Nanobody substitutions against a Bacillus Knr4/Smi1-like protein

The target was a Knr4/Smi1-like domain-containing protein from Bacillus, possibly a single domain of it. Its binding site spanned helices, strands and loops, and mixed hydrophobic side chains with polar and charged ones.

Target sequence: MQNIIIKKLEPVYGKDKKTVRTGTRVFGNIDKVNWMNVVNPPLSKEEIQVFEDEMETVFPEPYKYLLSLMNGSFLANLVRIAGQPKIGGLSDEEEYFQPFDLYSFQQLYASKKIPDSYFVFADSMDLGTIYAISEENRVLELHLRNKKVLRDLGTMEEWLDLLLEEAIRI

Starting nanobody sequence: QVQLVESGGGLVQAGGSLRLSCAASGFTVSDYIMAWYRQAPGKEREWVAAIDIDDSETKYADSVKGRFTISRDNAKNTVYLQMNSLKPEDTAVYYCYVFSPRRYWGQGTQVTVSA

All structures were generated computationally, and the effects on binding were predicted from them rather than measured. Residues are numbered sequentially along each chain, not by an antibody scheme. Each step altered the binder and was compared with the baseline, the best design up to that point.

Step 1 changed P to R at position 101 in CDR3, where proline had rested against target M125. The calculation strongly favored the substitution, and it entered the baseline. Arginine kept the M125 contact, formed a salt bridge with target D126 and hydrogen-bonded to the side chain and backbone of target N77. Its long, positive side chain probably suited a spot where a hydrophobic residue adjoined an acidic one.

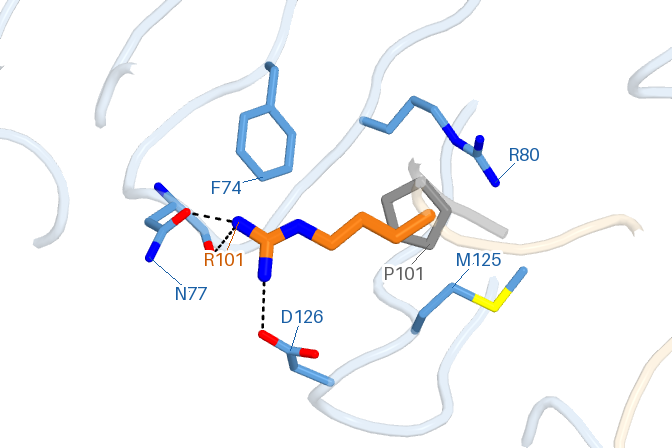
P to R at position 101, with the old side chain gray, the new one orange, and target F74, N77, R80, M125 and D126 blue. Each close-up shows one of several predicted models, with close polar atoms joined by dashes; a bond that most other predictions lack is treated as absent in the text.

Step 2 paired D to E at position 52 with D to N at position 54. These CDR2 aspartates had formed salt bridges with target K147 and R145, respectively. The variant came out far behind in the prediction and could not be placed reliably on the target. Lengthening one acid or neutralizing the other may have spoiled the match to this basic loop.

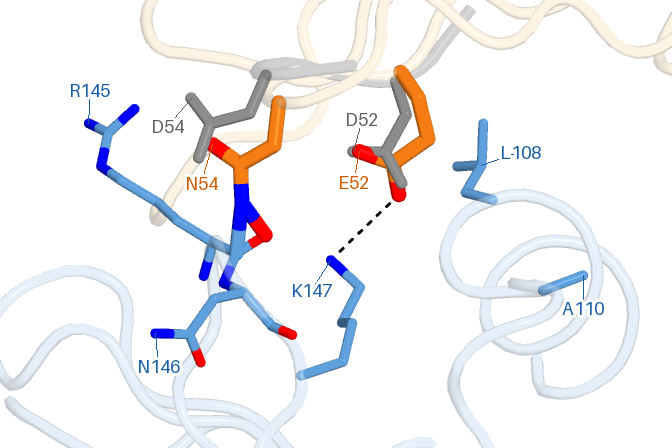
D to E at position 52 and D to N at position 54, near target R145, N146 and K147.

Step 3 exchanged R for F at position 101, where arginine had engaged target N77, M125 and D126. This was computed to be highly unfavorable. Phenylalanine lay against target F74 and M125, but that packing apparently could not replace the salt bridge and hydrogen bonds.

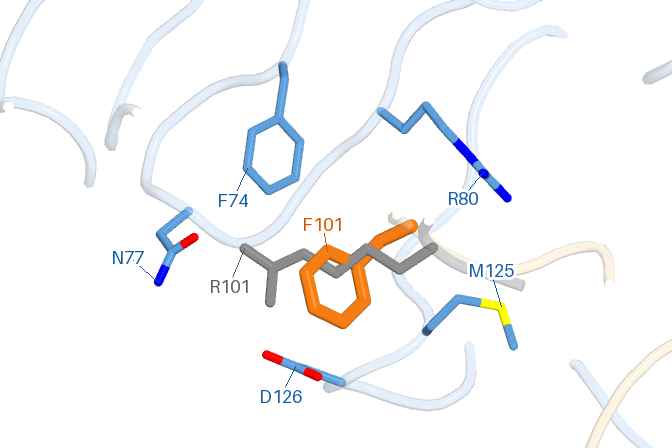
R to F at position 101, among target F74, N77, M125 and D126.

Step 4 combined F to Y at position 99 with R to F at position 101. Binder F99 had nestled among target R80, F100, F105, L108, Y109 and M125, while the arginine had reached N77, M125 and D126. The pair was heavily disfavored by the calculation, and no dependable complex emerged. The position 101 substitution had been costly alone, so tyrosine's share was uncertain.

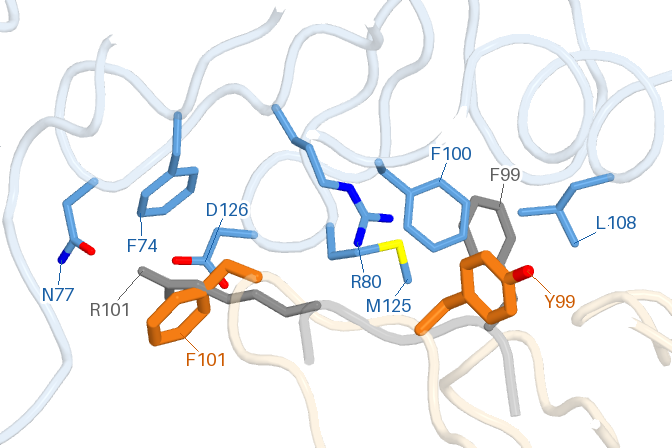
F to Y at position 99 and R to F at position 101, with target R80, F100, L108, M125 and D126.

Step 5 changed I to M at position 53 in CDR2, where isoleucine had only grazed target L144 and R145. The prediction came out about level, and the baseline stayed. Methionine packed more fully on both, while binder R101 lost its hydrogen bond to the target N77 backbone. These small differences may have cancelled.

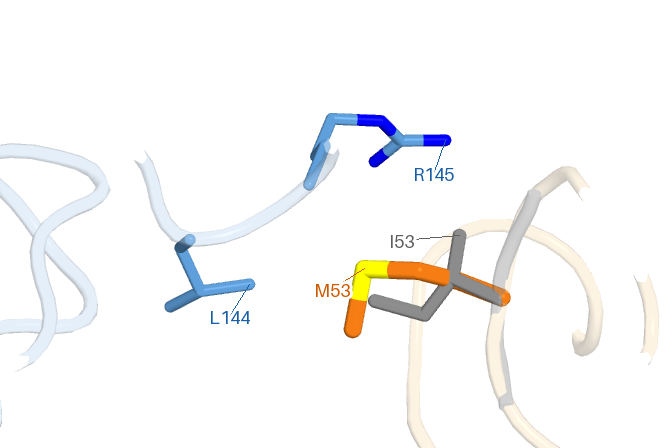
I to M at position 53, beside target L144 and R145.

Step 6 joined D to S at position 54 with F to Y at position 99. The aspartate had paired with target R145, and the phenylalanine had occupied the hydrophobic patch around target F105 and L108. The result was expected to be a much weaker binder and had no convincing bound arrangement. Either the missing charge or a hydroxyl in the patch could have been responsible.

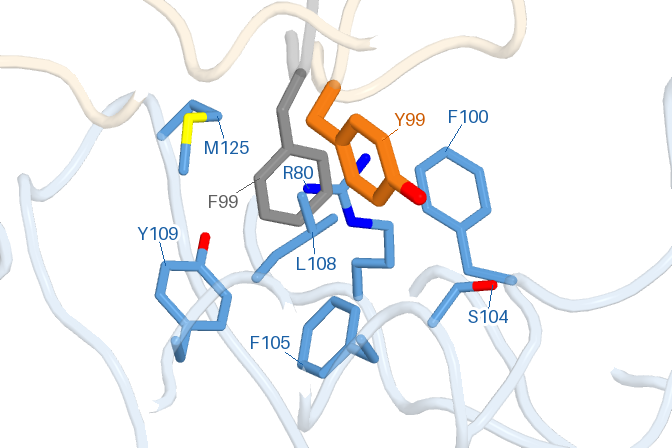
F to Y at position 99, among target R80, F100, F105, L108 and Y109.

Step 7 introduced D to P at position 31 in CDR1 and K to N at position 59 in CDR2. The aspartate had made a salt bridge with target R145, and the lysine had hydrogen-bonded to the backbone of target L108 and A110. The calculation strongly disfavored the pair and left its placement unresolved. Proline's rigidity and lack of charge, or asparagine's shorter reach, may have been the cause.

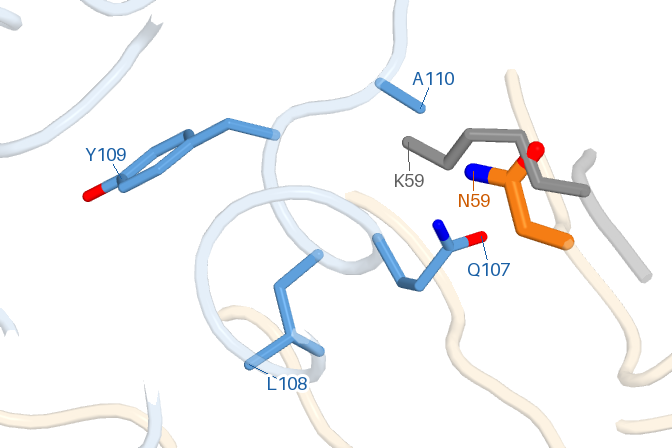
K to N at position 59, near target Q107, L108, Y109 and A110.

Step 8 changed Y to V at position 97 in CDR3, whose ring had leaned on target F100. The substitution was computed to be very unfavorable, with no trustworthy model of the complex. A small, branched side chain probably could not span the gap that the ring had filled.

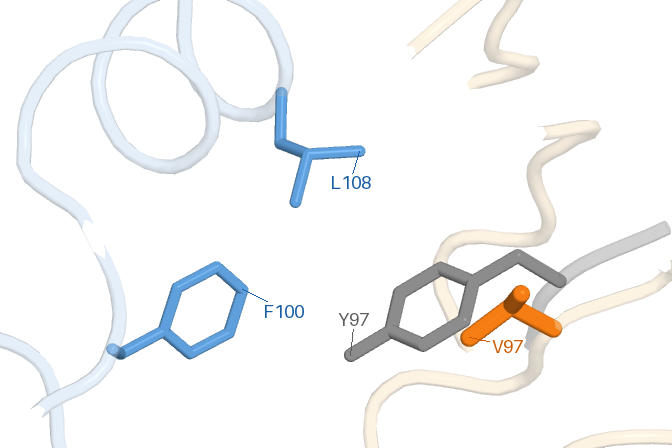
Y to V at position 97, with target F100 and L108.

Step 9 changed I to V at position 53, again at the light contact with target L144 and R145. It was neither favored nor disfavored to any clear degree and was not kept. Valine packed against both residues, while binder Y37 lost contact with target S104. Position 53 seemed tolerant of hydrophobic side chains of different sizes.

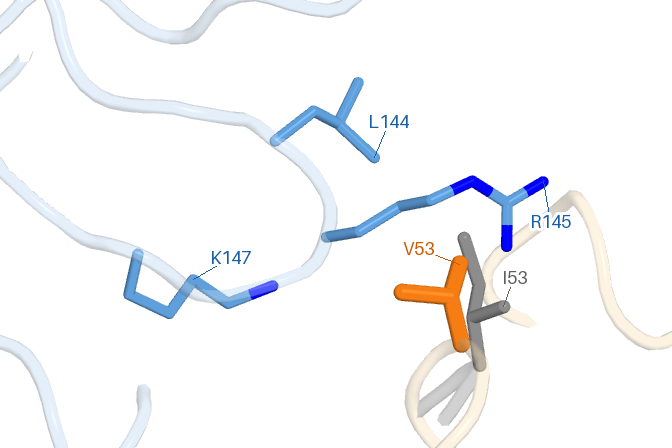
I to V at position 53, beside target L144, R145 and K147.

Step 10 combined S to D at position 30 in CDR1 with R to P at position 103 in CDR3. The serine had lacked a consistent partner, and the arginine had hydrogen-bonded to the backbone of target E95, Q98 and P99. This variant came out ahead in the prediction, and both substitutions joined the baseline. Binder D30 brushed target R145, and binder P103 settled against target F100. Elsewhere in CDR3, Y97 gained packing on target L108, R102 on target Y96, and the R101 backbone bonded to target R80, while framework contacts with target S104 and I87 disappeared. Proline may have steadied the loop, and aspartate may have complemented the nearby positive charge, but neither was tested alone.

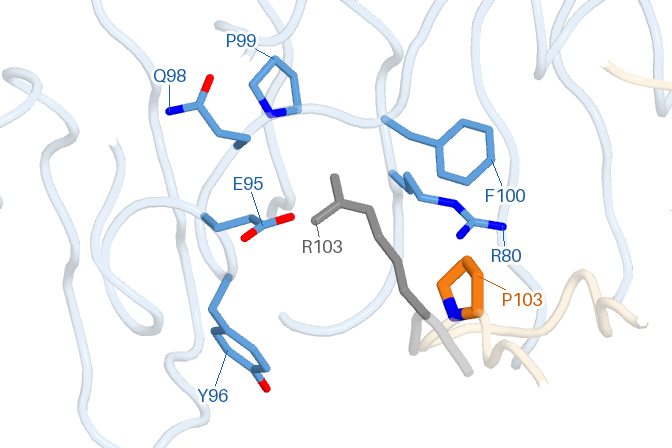
R to P at position 103, with target E95, Y96, Q98, P99 and F100.

Step 11 changed R to P at position 101, restoring the starting residue where arginine now contacted target F74, N77, R80, M125 and D126. The variant was expected to be a weaker binder. Proline retained the M125 packing and the backbone bond to R80 but lost the rest, and binder D31 and D55 also lost salt bridges. This again suggested that arginine's polar contacts mattered.

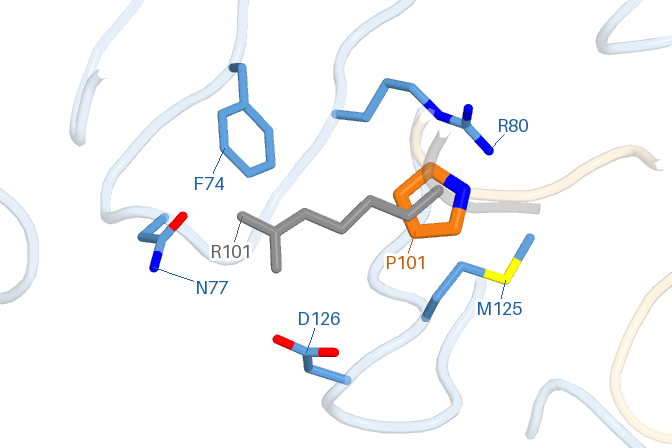
R to P at position 101, among target F74, N77, R80, M125 and D126.

Step 12 changed Y to D at position 97, where tyrosine now lay against target L108. It fell far behind in the prediction, and no binding mode could be assigned with confidence. As with valine, losing the large ring was a plausible cause, perhaps compounded by a charge beside a hydrophobic surface.

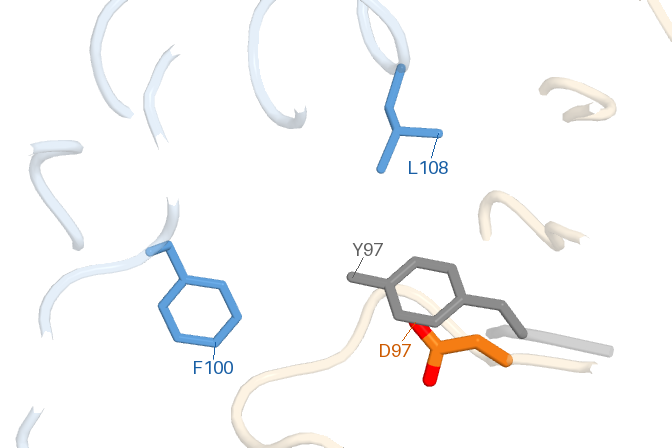
Y to D at position 97, with target F100 and L108.

Step 13 paired E to W at position 57 in CDR2 with P to Y at position 103. The glutamate had hydrogen-bonded to target S111 and the K112 backbone, and the proline had touched target F100. Together they were computed to be highly unfavorable and gave no reliable complex. Either bulky ring might have crowded the interface, and tryptophan could not accept hydrogen bonds as glutamate had.

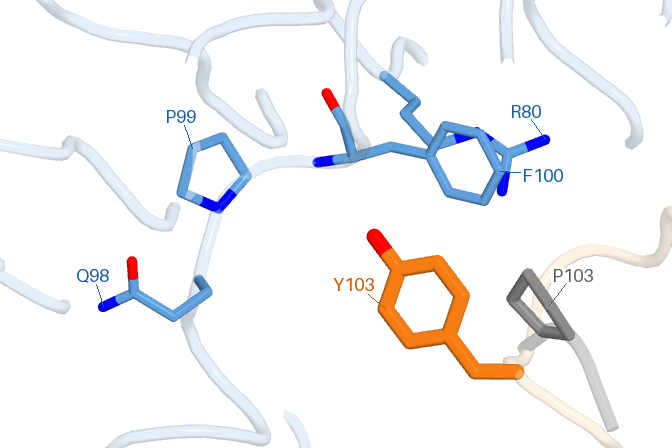
P to Y at position 103, overlaid on the baseline's pose near target R80, Q98, P99 and F100.

Step 14 made two CDR2 substitutions, I to P at position 53 and E to D at position 57. The isoleucine had rested on target R145, and the glutamate had held target S111 and K112. The calculation disfavored the pair by a wide margin. Proline still touched R145, but aspartate found no lasting contact, and binder D52 lost its salt bridge to target K147. The shorter acid probably fell out of reach, although proline may also have distorted the loop.

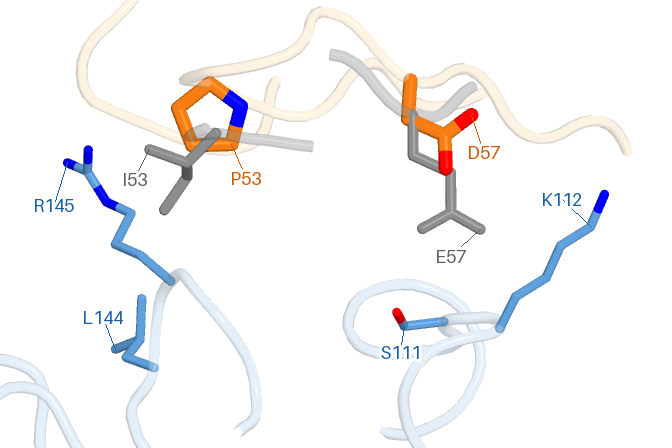
I to P at position 53 and E to D at position 57, with target S111, K112, L144 and R145.

Step 15 changed F to L at position 99, where the ring had contacted target R80, F100, F105, L108 and Y109. Predicted binding was essentially unchanged, so phenylalanine stayed. Leucine kept target F100, L108 and Y109 and added M125, suggesting that hydrophobic bulk mattered more here than aromaticity.

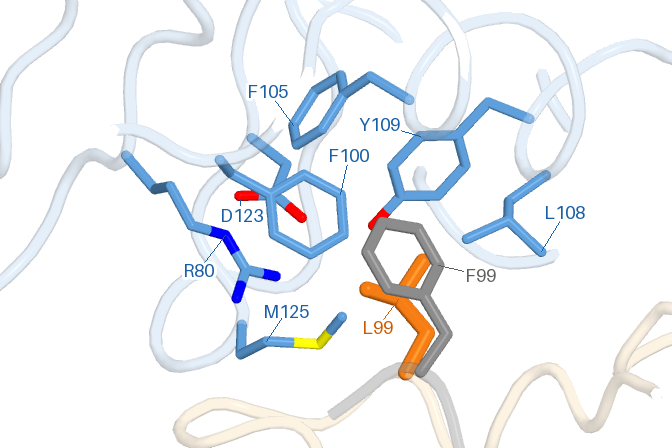
F to L at position 99, among target R80, F100, F105, L108, Y109 and M125.

The best design overall came from step 10 and carried S to D at position 30, P to R at position 101 and R to P at position 103. It was expected to be a much stronger binder than the starting nanobody, and its interface was modelled with confidence.

Final nanobody sequence: QVQLVESGGGLVQAGGSLRLSCAASGFTVDDYIMAWYRQAPGKEREWVAAIDIDDSETKYADSVKGRFTISRDNAKNTVYLQMNSLKPEDTAVYYCYVFSRRPYWGQGTQVTVSA

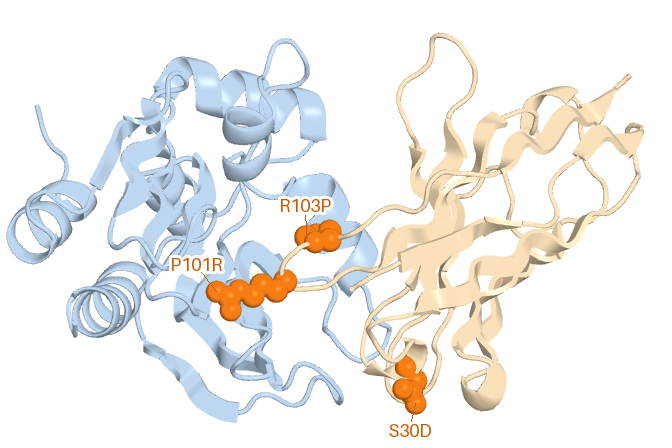
The final complex, with the target pale blue, the binder pale orange and the side chains that differ from the start as orange spheres.

Overall, the predictions favored a CDR3 that covered the hydrophobic patch around target F100 and L108, with tyrosine at binder position 97 and phenylalanine or leucine at 99. The clearest single gain came from arginine at 101, which reached target N77 and D126. Proline at 103 and aspartate at 30 were favored as a pair. The preferred design also set binder D31, D52, D54 and D55 against target R145, K147 and K113, and used the long side chains of binder E57 and K59 to reach the target backbone, although those substituted among them were only tested in pairs. Binder position 53 accepted isoleucine, methionine or valine. The predictions argued against small side chains at 97, against proline or phenylalanine at 101 and, less certainly, against tyrosine at 99 or changes to the charge and length of the polar contacts in CDR1 and CDR2.